The target is an N-acetyltransferase from Hyphomicrobiaceae.

Target sequence: MQTRKLGSTLIDICAYSEIAGNASAEIKIDEIFFEASSVQSFASEQARTDFRWLWMGRYLIEEPEHAFVALEDGDPEQLCGYLVGSLSDPAPRAEFSSLSYFQSFAAVTPQYPAHLHINIARDKRSQGIGERLIQRFVNHAQSYDSPGLHVVTGAGMRNVAFYQRLGFIERARVAKGGGYAVLLGRELSG

Starting binder: GDEFLDSLKDFLEDLLENLEENADFSELARAFLEFLAENPDDDEVARRFDDDIEDILFDLLIGYDPDDDVEEVAEEFYDRFRRR

The predicted pose of the binder on its target:
């Protein structure tokens, strides 16, 4: 992996614990999370809070030790990306019951229980930050002796090659639409 | 109606142009569910996310070609989304 230092700017990958409670950093995480292209309000503050909880907030409150952030020049106020995750199998979890793709692979996720969600600030995309966050999480999960981690994607998508380069292998597929949803699992035994 | 379809076209164009190499289904599902929650112009569509929506999202991901007309992709997606 090659460092892309140009001028004085560096991207550092840090544990969320190093910036937890920093008000500016927490605001940046929310700004990155709610970066939808259409600027409309949720129907209520509760709906917005519930959506945030499902995809990000629960992870930061209940499992902060598995979260990581990307900082420009080590500055929490210049946070530009995050990864939240869990080492627990999502398939049997009631809080994920509305995400049917987690249940679709329930026969396999006990072997690859860890999962993650990533988001990168729009102006920092396509710079390899996501890959660095994923690699940090893989190393972290290995240090916890997790048996494996997974992502779900579509058969034939360009991102399959990306995950294969990171040691993920297709472990299962299910029919979806005119093609297949695939679970790519990386074994972490070792 | 027309405003929802226009918003959908803008959303899909932006999403597909800015897709990270590491984007998986969870990222796409989250982004689309946020779009639906923030664009409730068609209440019936917004209330009925289920396996059919996941199938349509998977078809969008698998069927996307950089040379495709994104507006035509969005209209096909909207038609399928409405018919479910």
């Amino acid at each position: 992996m090659q460092t892309r230092k140009l001028g004085s700017t560096l991207i550092d990958i840090c544990a969320y614990s190093e910036i937890a409670g920093n008000a500016s950093a927490e605001i940046k995480i929310d700004e990155i999370f709610f970066e939808a292209s259409s600027v409309q309000s949720f129907a209520s503050e509760q709906a917005r809070t519930d959506f945030r909880w499902l995809w990000m907030g629960r992870y930061l409150i209940e499992e902060p030790e598995h979260a990581f952030v990307a900082l420009e020049d080590g500055d929490p106020e210049q946070l530009c990306g995050y990864l939240v995750g869990s080492l627990s199998d999502p398939a049997p979890r009631a809080e994920f019951s509305s995400l049917s793709y987690f249940q679709s692979f329930a026969a396999v996720t006990p072997q690859y229980p860890a999962h993650l969600h990533i988001n990168i600030a729009r102006d920092k995309r396509s710079q390899g930050i996501g890959e660095r966050l994923i690699q940090r999480f893989v190393n972290h999960a290995q240090s916890y002796d997790s048996p494996g981690l997974h992502v779900v994607t579509g058969a034939g998508m360009r991102n399959v090659a990306f995950y294969q380069r990171l040691g993920f292998i297709e472990r299962a597929r299910v029919a979806k639409g005119g093609g297949y949803a695939v679970l790519l699992g990386r074994e972490l035994s070792g | 109606g027309d405003e929802f379809l226009d918003s959908l076209k803008d959303f899909l164009e932006d999403l597909l142009e800015n897709l990270e190499e590491n984007a998986d289904f969870s990222e796409l599902a989250r982004a689309f569910l946020e779009f639906l929650a923030e664009n409730p112009d068609d209440d019936e569509v917004a209330r009925r996310f289920d396996d059919d929506i996941e199938d349509i999202l998977f078809d969008l991901l698998i069927g996307y070609d950089p040379d495709d007309d994104v507006e035509e992709v969005a209209e096909e997606f909207y038609d399928r989304f409405r018919r479910r």

All structures and outcomes here are computed, not measured by experiment.

Problem: If we introduce E34Q and E38Q into the binder's second helix, should we expect improvement?

Solution: Yes, improvement is expected, and this becomes the working design. The glutamates pack around target F42, while the glutamines add hydrogen bonds to the target backbone at F34 and Q40. Amides can donate hydrogen bonds where carboxylates cannot, which may explain the joint gain.

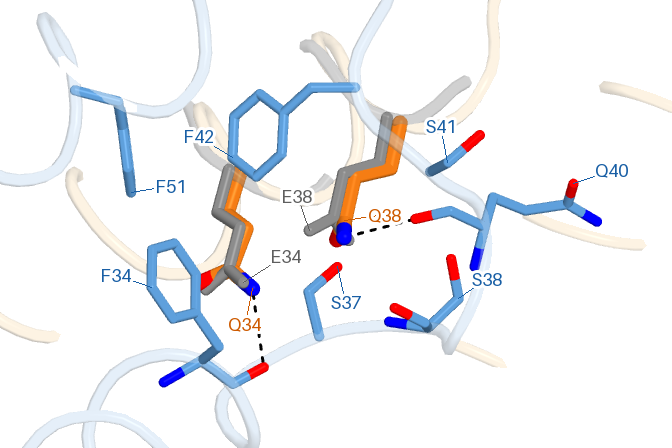
E34Q and E38Q near target F34, Q40 and F42, with old side chains gray, new ones orange and target residues blue. Each close-up shows one of several predicted models, with close polar atoms joined by dashes; a bond that most other predictions lack is treated as absent in the text.

Problem: What do E20D, in a loop, and F58W, in helix 4, do to binding?

Solution: Nothing notable is predicted, so neither is kept. The shorter aspartate preserves contacts with target R125 and S126. The larger ring trades target G154 for V152 and T153, while binder D59 loses a hydrogen bond.

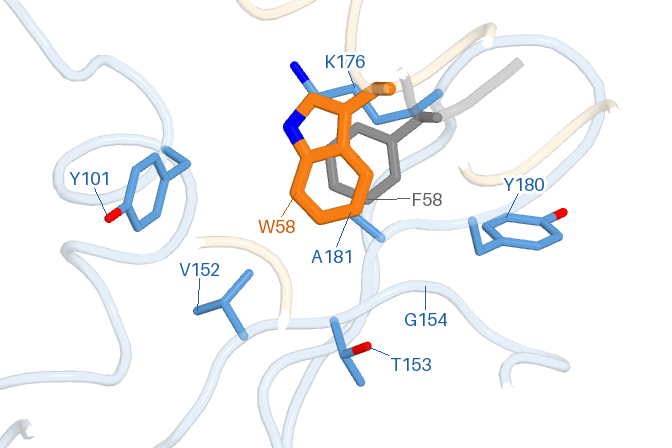
F58W among target V152, T153, K176 and A181.

Problem: Do D24E, in a loop, and E54T, in helix 4, compromise binding?

Solution: Yes, predicted binding falls sharply, with no reliable placement. In the working design, D24 rests against target V151, and E54 hydrogen-bonds to target S100 and Y101 and pairs with K176. Threonine may lack the reach and charge for that network.

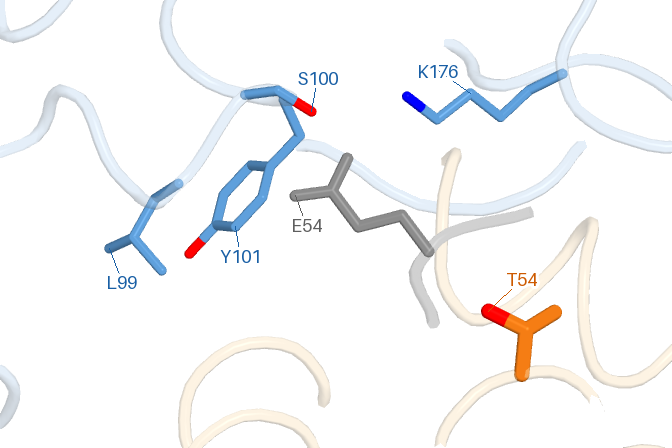
E54T overlaid on the earlier pose, near target S100, Y101 and K176.

Problem: Pick the word for binding with R30M, in helix 2, and D65W, in a loop: stronger or weaker?

Solution: Much weaker, by prediction, and the complex is uncertain. Binder R30 lies against target F33, F51 and W55, hydrogen-bonding to N119 and the F33 backbone. Methionine cannot replace those bonds, a plausible cost. Binder D65 has no steady contact to lose.

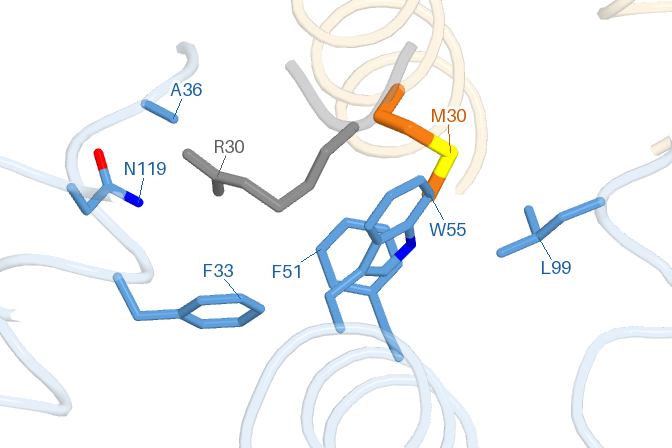
R30M overlaid on the earlier pose, near target F33, W55 and N119.

Problem: Could you tell me whether the loop substitutions E20L and D65K improve or spoil binding?

Solution: They are predicted to spoil it badly, leaving no trustworthy pose. Leucine's side chain cannot reproduce binder E20's hydrogen bond to the target's S126 backbone, though the lysine may also contribute.

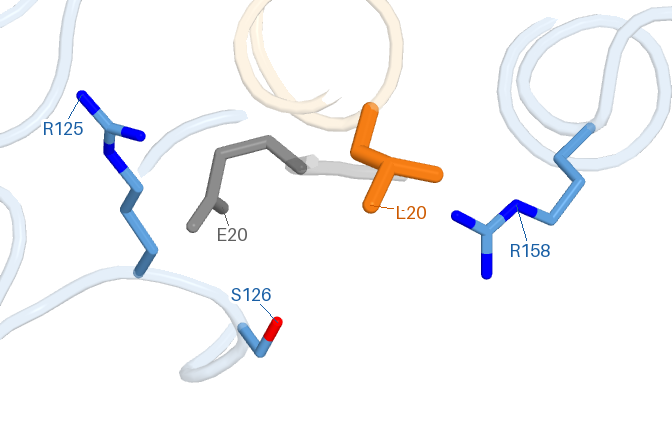
E20L beside target R125 and S126.

Problem: Should we expect improvement from N22T, in a loop, with R30M and L33Q in helix 2?

Solution: No, expect a steep decline, with the binder's position unresolved. Binder N22 contacts target F162 and Y163, and binder L33 grazes target F51 and W55. Losing the arginine again is a likely cause, but it is not isolated.

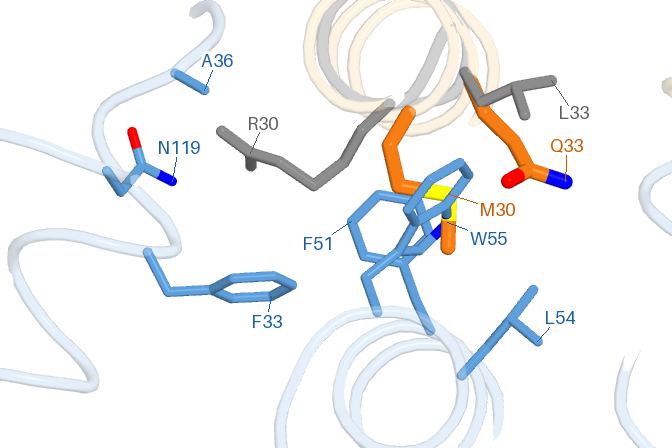
R30M and L33Q overlaid on the earlier pose, near target F51 and W55.

Problem: What do D14N, in helix 1, and A29G, in helix 2, do to binding?

Solution: They greatly weaken predicted binding, and no dependable complex emerges. Asparagine removes the charge paired with target R122, while glycine, replacing an alanine that brushes target W55, may loosen the helix.

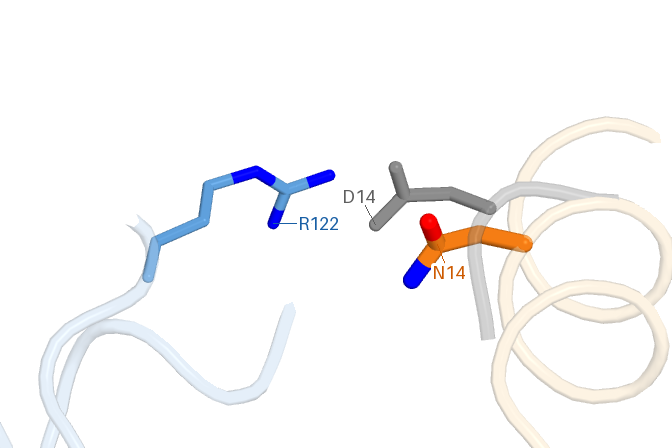
D14N overlaid on the earlier pose, beside target R122.

Problem: Do S26G and R30M, both in helix 2, compromise binding?

Solution: Yes, severely, the prediction says. Glycine gives up serine's hydrogen bond to target H117. Methionine still lies against target F51 and W55 but loses arginine's hydrogen bonds. The binder shifts, and its F25 loses backbone pairing with target V152, suggesting that greasy contact alone cannot hold this helix in register.

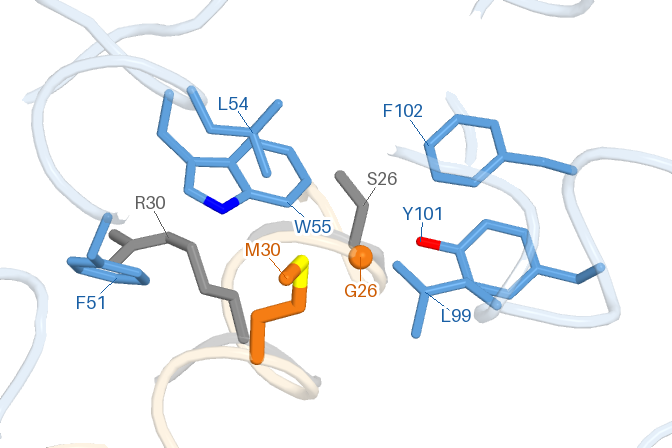
R30M and S26G near target W55 and Y101, with the old binder overlaid on the new pose.

Problem: Is binding stronger or weaker with L19G in a loop, A31R in helix 2 and I62F in helix 4?

Solution: Far weaker, as modelled, with no settled pose. Binder L19 has no steady partner, A31 skims target A36 and S37, and binder I62 meets target G154. Crowding or a floppier loop is possible, but the contacts identify no cause.

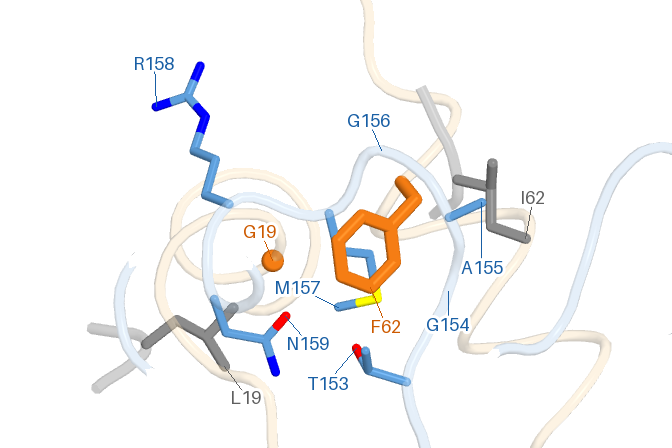
I62F and L19G overlaid on the earlier pose, near target G154 and R158.

Problem: Would you say A29L, in helix 2, together with F58W improves or spoils binding?

Solution: It improves predicted binding, and both join the working design. Where alanine only brushes target W55, leucine nestles against W55 and Y101. Tryptophan again reaches target V152 and T153, although binder E54 loses its salt bridge. Since F58W with E20D brings no gain, leucine filling an aromatic niche is the likelier contributor, though it is untested alone.

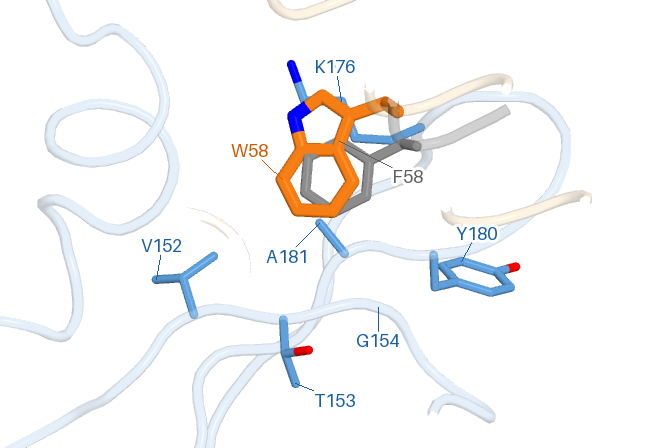
F58W beside target V152, T153 and A181.

Problem: If we introduce D14Q, D24E and, in helix 2, E27F, should the binder improve?

Solution: No, expect a large decline and no credible placement. Binder D14's salt bridge to target R122 is again forfeited. Binder D24 and E27 make only light contact with the target's strands, where larger residues might not fit.

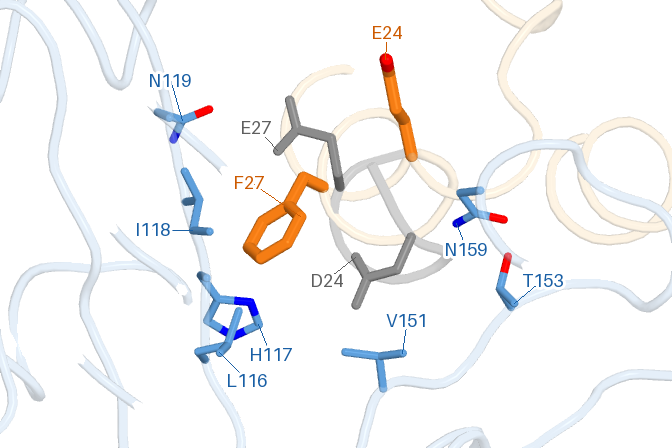
D24E and E27F overlaid on the earlier pose, near target I118 and V151.

Problem: What happens to binding with E21D and F49D in loops and D43E in helix 3?

Solution: It is predicted to strengthen, and all three are carried forward. Binder D21 retains contact with target F162 but loses the salt bridge to R165. Binder position 49 stops grazing target S98, and position 43 still has no steady contact. Elsewhere, packing is gained at target S37, S38 and W55, while binder Q38 loses some. These contacts do not clearly explain the gain.

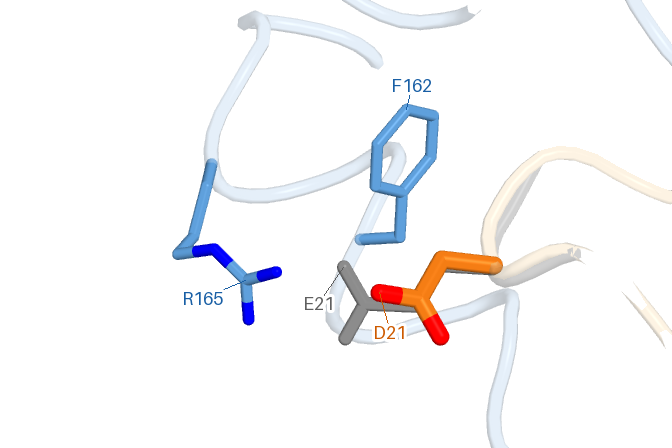
E21D beside target F162 and R165.

Problem: Do the loop substitutions N22T and A23L compromise binding relative to the working design?

Solution: No, this candidate matches it in prediction and is set aside. Threonine adds packing against target G130 and I134. Hydrogen bonds to target Y163 and N159 survive, probably because they use the binder's backbone.

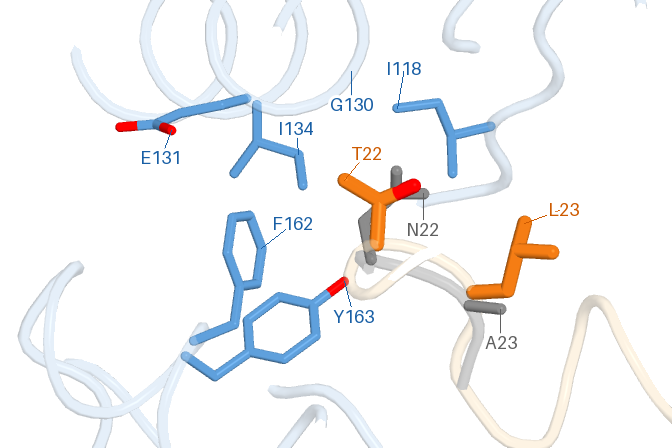
N22T and A23L near target I134, F162 and Y163.

Problem: Choose the word for binding with A37P in helix 2 and E54F and D59E in helix 4: stronger or weaker?

Solution: Much weaker, as computed. Proline, lacking an amide hydrogen, loses alanine's backbone bond to target A43 and also its contact with F42. Phenylalanine touches target Y101 but surrenders glutamate's hydrogen bonds. Binder E59's closer contact with target G177 apparently cannot compensate.

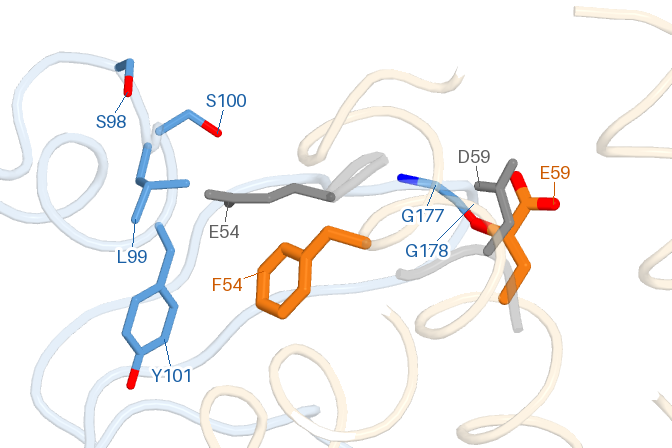
E54F and D59E near target S100, Y101 and G177.

Problem: Can you tell me whether D21R, Q34M and E54D tend to improve or spoil binding?

Solution: They are expected to spoil it greatly. The loop arginine brings positive charge near target R165. Methionine loses glutamine's hydrogen bonds to the target's F34 and V39 backbone. Aspartate still bonds to target S100 but no longer reaches the backbone there. Each could contribute.

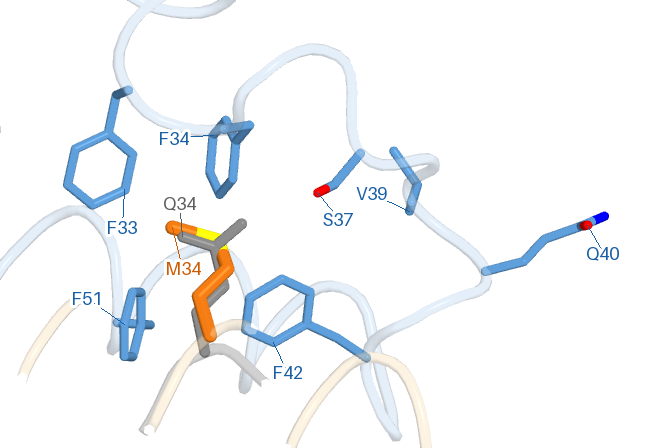
Q34M among target F33, F34, V39 and F51.

Problem: Should we expect S26G and A37L, both in helix 2, to improve the binder?

Solution: No, expect no meaningful change; the working design stays. Their hydrogen bonds to target H117 and A43 disappear, perhaps offset by leucine reaching target F51 and by renewed contacts from binder Q38. S26G is tolerable here, which casts further suspicion on R30M in their earlier pairing.

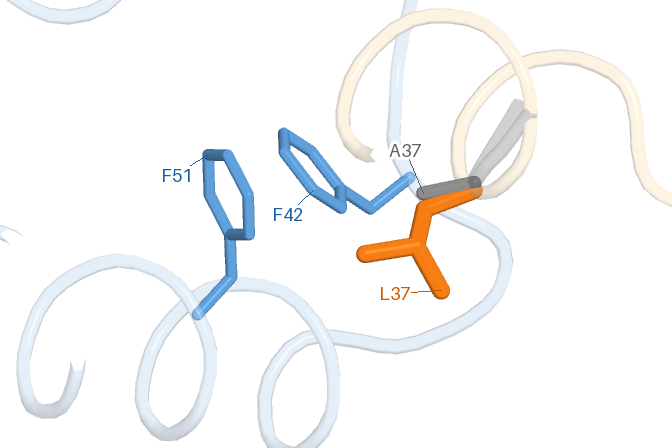
A37L beside target F42 and F51.

Problem: Do E27P and L33Y in helix 2, with D55A in helix 4, compromise binding?

Solution: Yes, a large loss is predicted, and the candidate cannot be placed reliably. The original residues respectively hydrogen-bond to target H117, lean on W55 and pair with K176. All these contacts are at risk, and proline may also distort the helix.

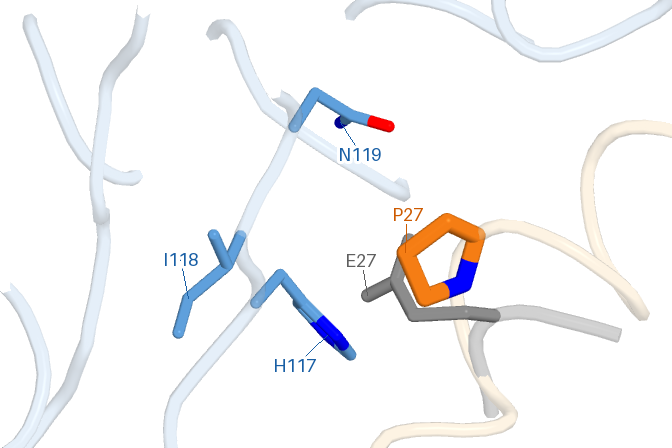
E27P overlaid on the earlier pose, near target H117, I118 and N119.

The best design overall carries E21D, A29L, E34Q, E38Q, D43E, F49D and F58W. It is predicted to bind far better than the start, with a confidently modelled interface.

Final binder: GDEFLDSLKDFLEDLLENLEDNADFSELLRAFLQFLAQNPDDEEVARRDDDDIEDILWDLLIGYDPDDDVEEVAEEFYDRFRRR

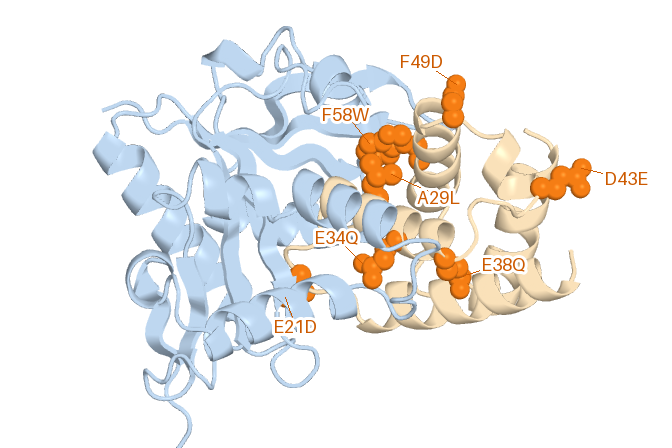
The final complex, with the target pale blue, the binder pale orange and substituted side chains as orange spheres.

What, then, does this target want? Substitutions come in groups here, so individual preferences are inferences. Along binder helix 2, the predictions favor hydrophobic packing combined with hydrogen bonding: F25 paired with target V152, leucines at 29 and 33 against target W55, and arginine at 30 and glutamine at 34 bonding to the target's backbone. In helix 4 they favor glutamate at 54, long enough to reach the backbone of target S100 and Y101, and a large aromatic at 58. Acids at binder positions 14, 20 and 55 suit target R122, R125 and K176 respectively.

The predictions disfavor combinations that strip away those acids, shorten binder E54, lengthen D24, swap the hydrogen-bonding side chains at 30, 34 or 54 for greasy ones, put proline in helix 2, or set a positive charge beside target R165.